User: What is the target, and where does the nanobody sit on it?

Target: MHIAYRLAKEIHIPQSRISDILSGERGITADTAMRFAMYFGTTPQFWLNIQNQYDLDMLKVSGKIVNMSDIRPYNLMQG

Starting nanobody: DVQLVESGGGLVQPGGSLRLSCAASESISDDHPMAWYRQGPGEQRELVAVIMKKSRIAYADSVKGRFTISRDNAKNMVYLLMSNLRPEDTAVYYCNRIANNPWGQGTQVTVSS

Advisor: It is a HigA family addiction module antitoxin from the Terrabacteria group. The mostly helical site combines hydrophobic residues, including Ile3, Phe40, Phe46, Trp47 and Ile50, with a helix end and loop spanning Ile21 to Arg26. Numbering runs sequentially along each chain and follows no antibody scheme. All structures and outcomes here are computed, and none has been checked by experiment.

User: Binder Val50, in CDR2, rests against target Phe46 and Trp47. What does V50P do?

Advisor: It is predicted to be severely damaging, and no reliable binding geometry emerges. Proline lacks a backbone NH and may distort this strand. The starting design remains the parent sequence, on which the next round builds.

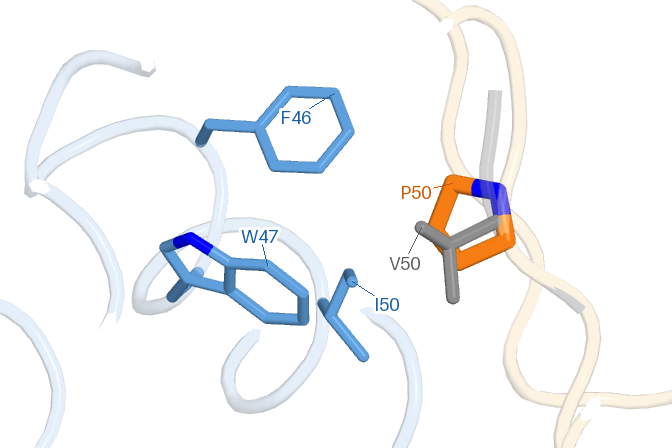
V50P beside target Phe46, Trp47 and Ile50, with the old side chain gray, the new one orange and target residues blue. Only one of the repeated predictions is pictured each time, with dashes for its possible hydrogen bonds; a bond that most other predictions lack is treated as absent in the text.

User: In CDR1, Pro33 lies against target Leu22, while CDR2's Tyr59 grazes target Phe46. How does P33N/Y59Q fare?

Advisor: It comes out ahead in the prediction and becomes the parent sequence. Binder Asn33 hydrogen-bonds to the target's Leu22 backbone, which proline cannot do, while Gln59 stays peripheral. Binder Ala99 and Asn100 also gain contact with target Phe40 and Ile3, respectively. Either substitution could be responsible.

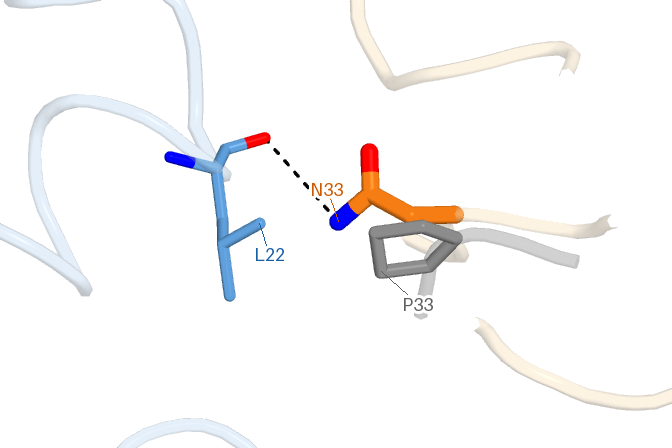
P33N beside target Leu22.

User: What about Q59I/N101W? Binder Gln59 only brushes target Phe46, as CDR3's Asn101 does target Arg6.

Advisor: The calculation strongly disfavors the pair, so it is dropped. The nanobody cannot be placed with confidence, which those faint original contacts do not explain.

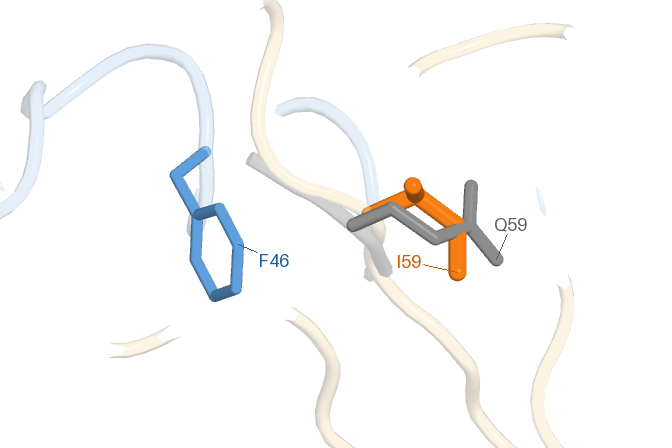
Q59I beside target Phe46.

User: CDR2's Ala58 meets target Phe46 and Ile50. What happens when A58G removes its methyl group?

Advisor: This is predicted to be beneficial and is carried forward. Gly58 itself hardly reaches either residue, but binder Met52, Ile98 and Asn100 gain packing against target Ile50, Trp47 and Arg6, respectively. Less bulk here may let the surfaces settle together.

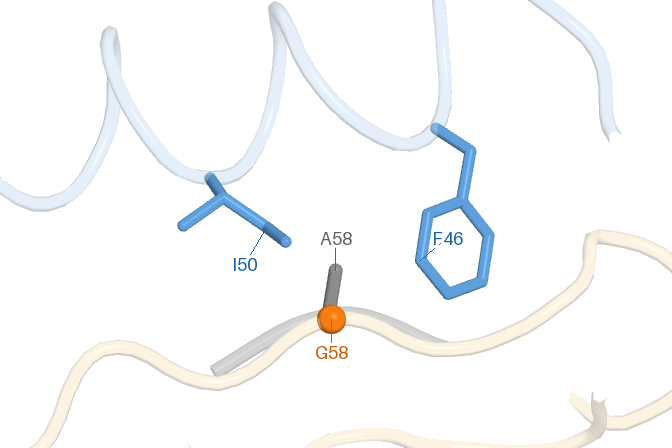
A58G beside target Phe46 and Ile50.

User: Binder Lys53 touches target Ser23, and CDR3's Ile98 sits against target Phe40 and Trp47. And K53N/I98K?

Advisor: It falls far behind in the prediction and is discarded, with no dependable pose. A charge among those aromatic rings is a plausible cause, though Asn53 may contribute.

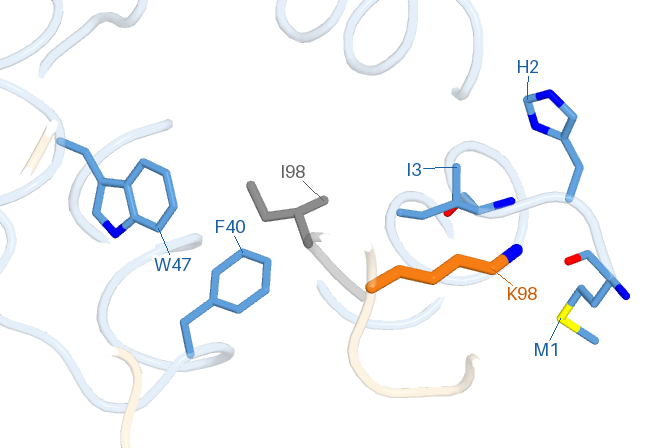
I98K overlaid on the earlier pose, near target Ile3, Phe40 and Trp47.

User: CDR2's Arg56 hydrogen-bonds to the backbone of target Ile21 and Leu22 and leans on target Ile50 and Tyr54. Binder Ala99 contacts target Ile3 and Phe40. What does R56Y/A99G give?

Advisor: It is predicted to destabilize the complex greatly and is not kept. Tyr56 trades the backbone bonds for one to target Asp57, lying along target Gln53 and Tyr54. Gly99 makes little contact, and binder Lys54 loses its bond to target Gly24. CDR2 seems to lose its grip around the helix end.

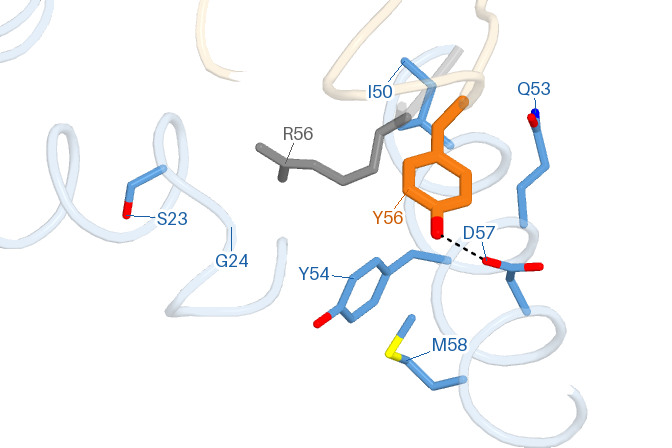
R56Y among target Ile50, Gln53, Tyr54 and Asp57.

User: CDR3's Arg97 just skims target Ile3. Does R97I matter?

Advisor: It is predicted to be neutral, so the parent sequence stands. Ile97 is equally peripheral, and binder Asn33 loses its hydrogen bond at no evident cost.

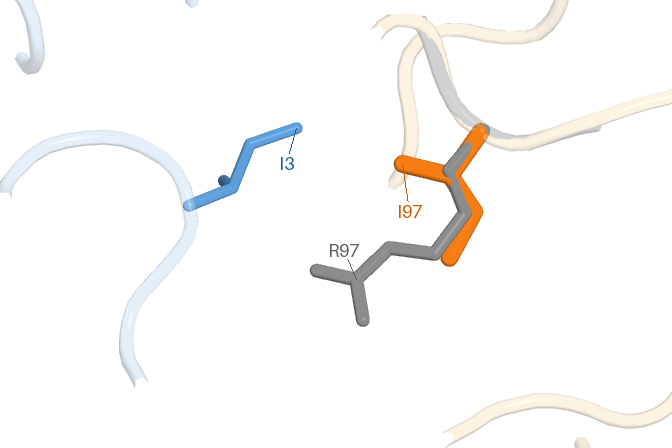
R97I beside target Ile3.

User: Binder Asn100 bonds to target Ile3's backbone and touches target Arg6, while binder Arg56 holds the helix end. How about R56M/N100G?

Advisor: The pair is disfavored by the calculation and set aside. Met56 still meets target Ile50 and Tyr54, but its side chain cannot donate hydrogen bonds, and Gly100 scarcely reaches the target. The lost bonds probably outweigh a new one from binder Ala99's backbone to target Arg6.

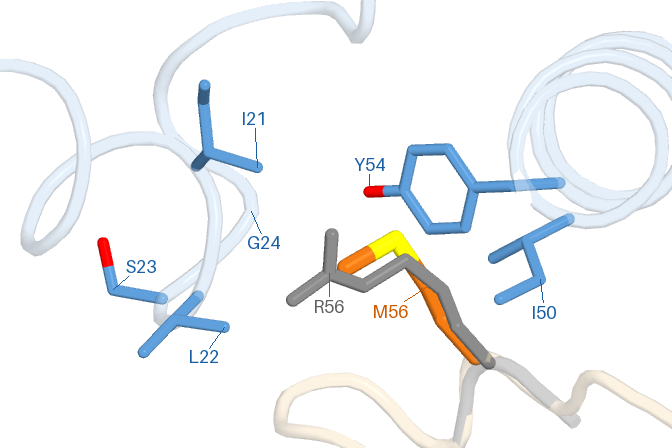
R56M among target Ile21, Leu22, Ile50 and Tyr54.

User: V50P/N100I alters the valine on target Phe46 and Trp47 and the asparagine on target Ile3 and Arg6. What follows?

Advisor: It is predicted to be highly deleterious and is rejected. Of those target partners, Pro50 keeps only Phe46 and Ile100 only Ile3, without the hydrogen bond. Binder Ile98 also leaves target Trp47. Given its earlier result, proline could account for much of the damage.

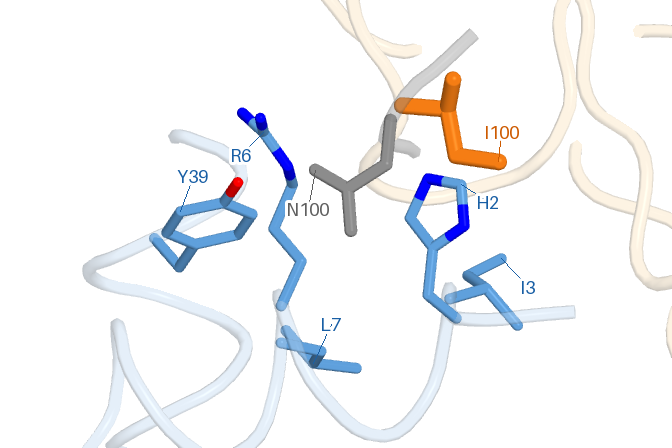
N100I near target Ile3, Arg6 and Tyr39.

User: And R56M/I98L, changing the arginine at the target's helix end and the isoleucine on target Phe40 and Trp47?

Advisor: It comes out behind the parent sequence in the prediction. Leu98 retains both aromatic contacts and adds target Ile3, whereas Met56 again lacks the backbone bonds. That points toward the missing arginine, without isolating it.

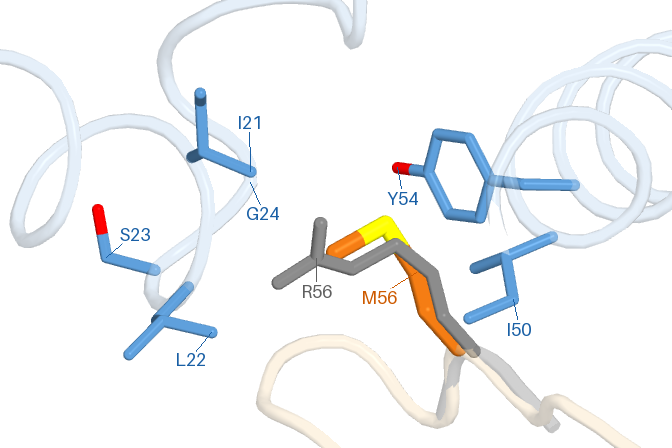
R56M near target Leu22, Gly24, Ile50 and Tyr54.

User: Binder Asn33 bonds to target Leu22, and binder Ala99 nestles against target Ile3 and Phe40. What about N33H/A99L?

Advisor: The calculation disfavors it, leaving the parent sequence in place. His33 touches target Leu22 without bonding. Leu99 contacts target Ile3, Leu7 and Leu22 but not Phe40, and binder Ile98 loses target Trp47. Extra bulk may displace CDR3.

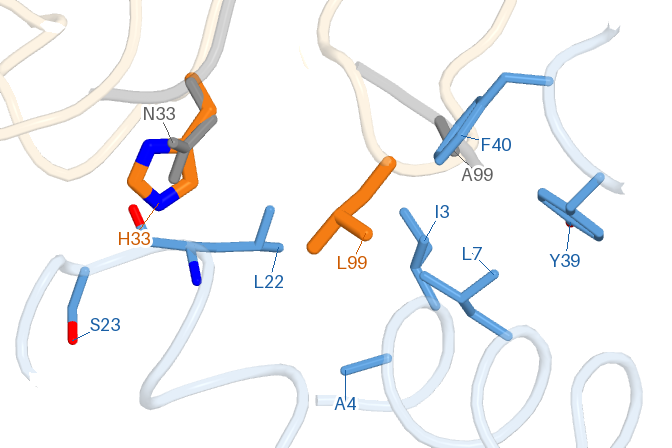
N33H/A99L among target Ile3, Leu7, Leu22 and Phe40.

User: How does V50M/N100Q do, again replacing the binder's contacts with target Phe46 and Trp47 and with target Ile3 and Arg6?

Advisor: It is predicted to be deleterious and is dropped. Met50 keeps both rings, but Gln100 only grazes its partners. Binder Ile98 loses target Trp47, and binder Asn33 its hydrogen bond. The longer side chains may fit poorly despite their similar chemistry.

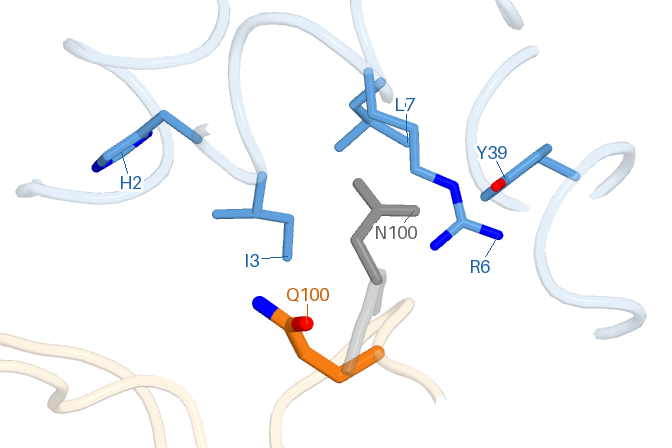
N100Q near target Ile3, Arg6 and Tyr39.

User: What if N33S alone shortens the side chain bonded to target Leu22?

Advisor: That is predicted to be tolerated, without gain, so Asn33 stays. Ser33 has little contact with target Leu22, while binder Ala99's backbone gains a bond to target Arg6. The Asn33 bond appears dispensable, or is compensated.

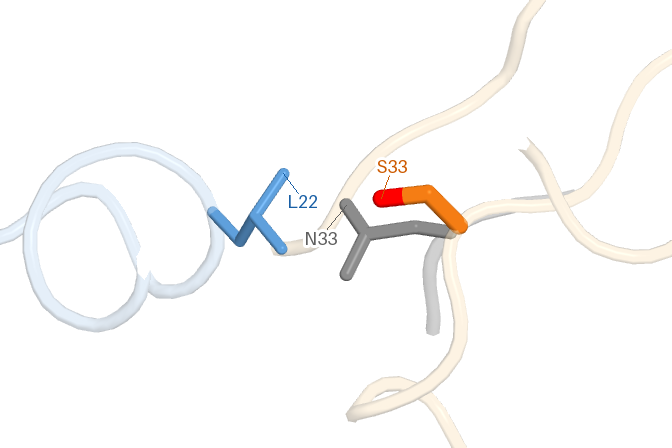
N33S beside target Leu22.

User: CDR2's Met52 spans target Leu22 and Ile50, and binder Ala99 adjoins target Ile3 and Phe40. What comes of M52I/A99L?

Advisor: It is predicted to be very damaging and is discarded. No trustworthy pose results, so crowding by the branched side chains is only a guess.

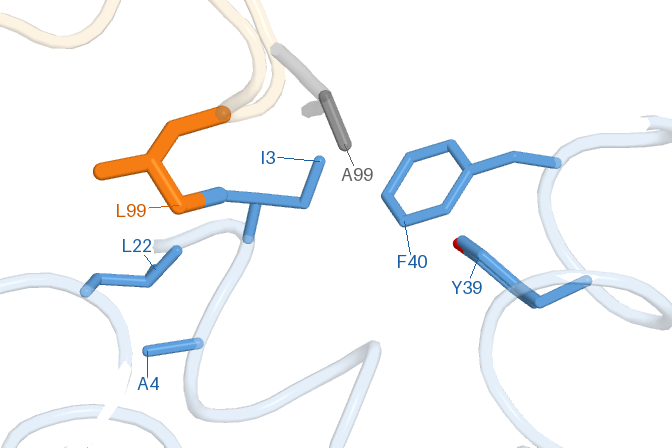
A99L near target Ile3, Leu22 and Phe40.

User: V50T/N100T puts threonine at the binder positions facing target Phe46 and Trp47, and target Ile3 and Arg6. The result?

Advisor: The pair is predicted to destabilize the complex and is not adopted. Thr50 holds only target Phe46, and Thr100 has no consistent partner. A hydroxyl probably suits the aromatic patch less than valine's methyl, though either substitution could carry the cost.

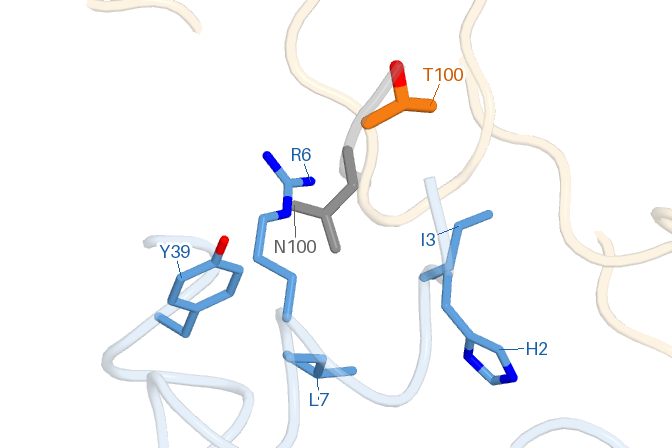
N100T near target Ile3, Arg6 and Tyr39.

User: Binder Arg56 bonds to target Ile21 and Leu22, while binder Gly58 brushes target Phe46 and Ile50. How does R56T/G58R compare?

Advisor: It comes out far behind in the prediction, with no convincing placement, and the parent sequence stands. Threonine is probably too short to make those bonds, and arginine may crowd a spot where even alanine is less favorable than glycine.

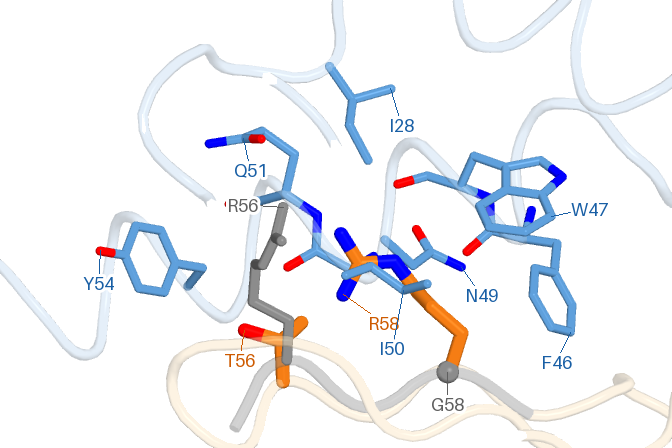
R56T/G58R overlaid on the earlier pose, near target Phe46, Ile50 and Tyr54.

User: Binder Lys53 rests on target Ser23, and binder Gln59 skims target Phe46. What does K53S/Q59Y do?

Advisor: It is predicted to be advantageous and becomes the parent sequence. Ser53 hydrogen-bonds to the backbone of target Leu22 and Ser23, although binder Met52 loses target Leu22. The restored Tyr59 remains peripheral. A small hydroxyl capping the helix end is a likely explanation, but the two substitutions are not separated.

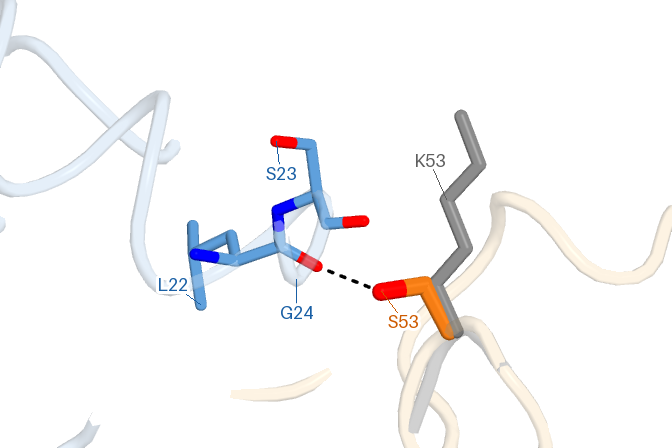
K53S beside target Leu22, Ser23 and Gly24.

User: CDR2's Ser55 has no lasting target contact, and binder Ile98 meets target Phe40 and Trp47. And S55D/I98L?

Advisor: This round is predicted to be neutral, and the parent sequence is unchanged. Asp55 finds no regular partner and Leu98 keeps both rings, suggesting that either aliphatic side chain fits there.

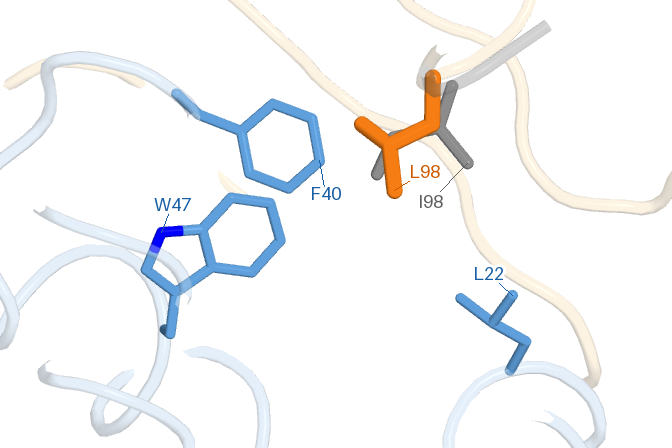
I98L near target Leu22, Phe40 and Trp47.

User: Which design is best overall?

Advisor: The one carrying P33N/K53S/A58G, which comes out far ahead of the start in the prediction, with a confidently modelled interface.

Final nanobody: DVQLVESGGGLVQPGGSLRLSCAASESISDDHNMAWYRQGPGEQRELVAVIMSKSRIGYADSVKGRFTISRDNAKNMVYLLMSNLRPEDTAVYYCNRIANNPWGQGTQVTVSS

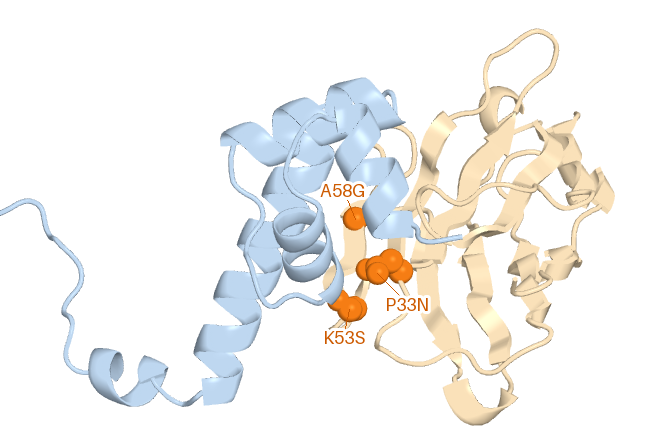
The final complex, with the target pale blue, the binder pale orange and side chains that differ from the start as orange spheres.

User: What does this target want from a binder?

Advisor: The predictions favor aliphatic side chains over the target's Phe40, Phe46, Trp47 and Ile50, supplied by the binder's framework Leu47, Val50, Met52, and isoleucine or leucine at 98, with glycine at 58 apparently leaving room. They also favor hydrogen-bond donors facing the target backbone from Ile21 to Gly24: binder Arg56, Ser53 and Lys54, which also forms a salt bridge with target Glu25. Binder position 33 accepts asparagine or serine, and Ala99 and Asn100 cover the target's Ile3 and Arg6 edge.

The calculation disfavors proline at binder position 50. Judging only from paired substitutions, it also disfavors replacing Arg56 or Asn100, placing a charge at 98, and adding bulk at 99 or a large side chain at 58.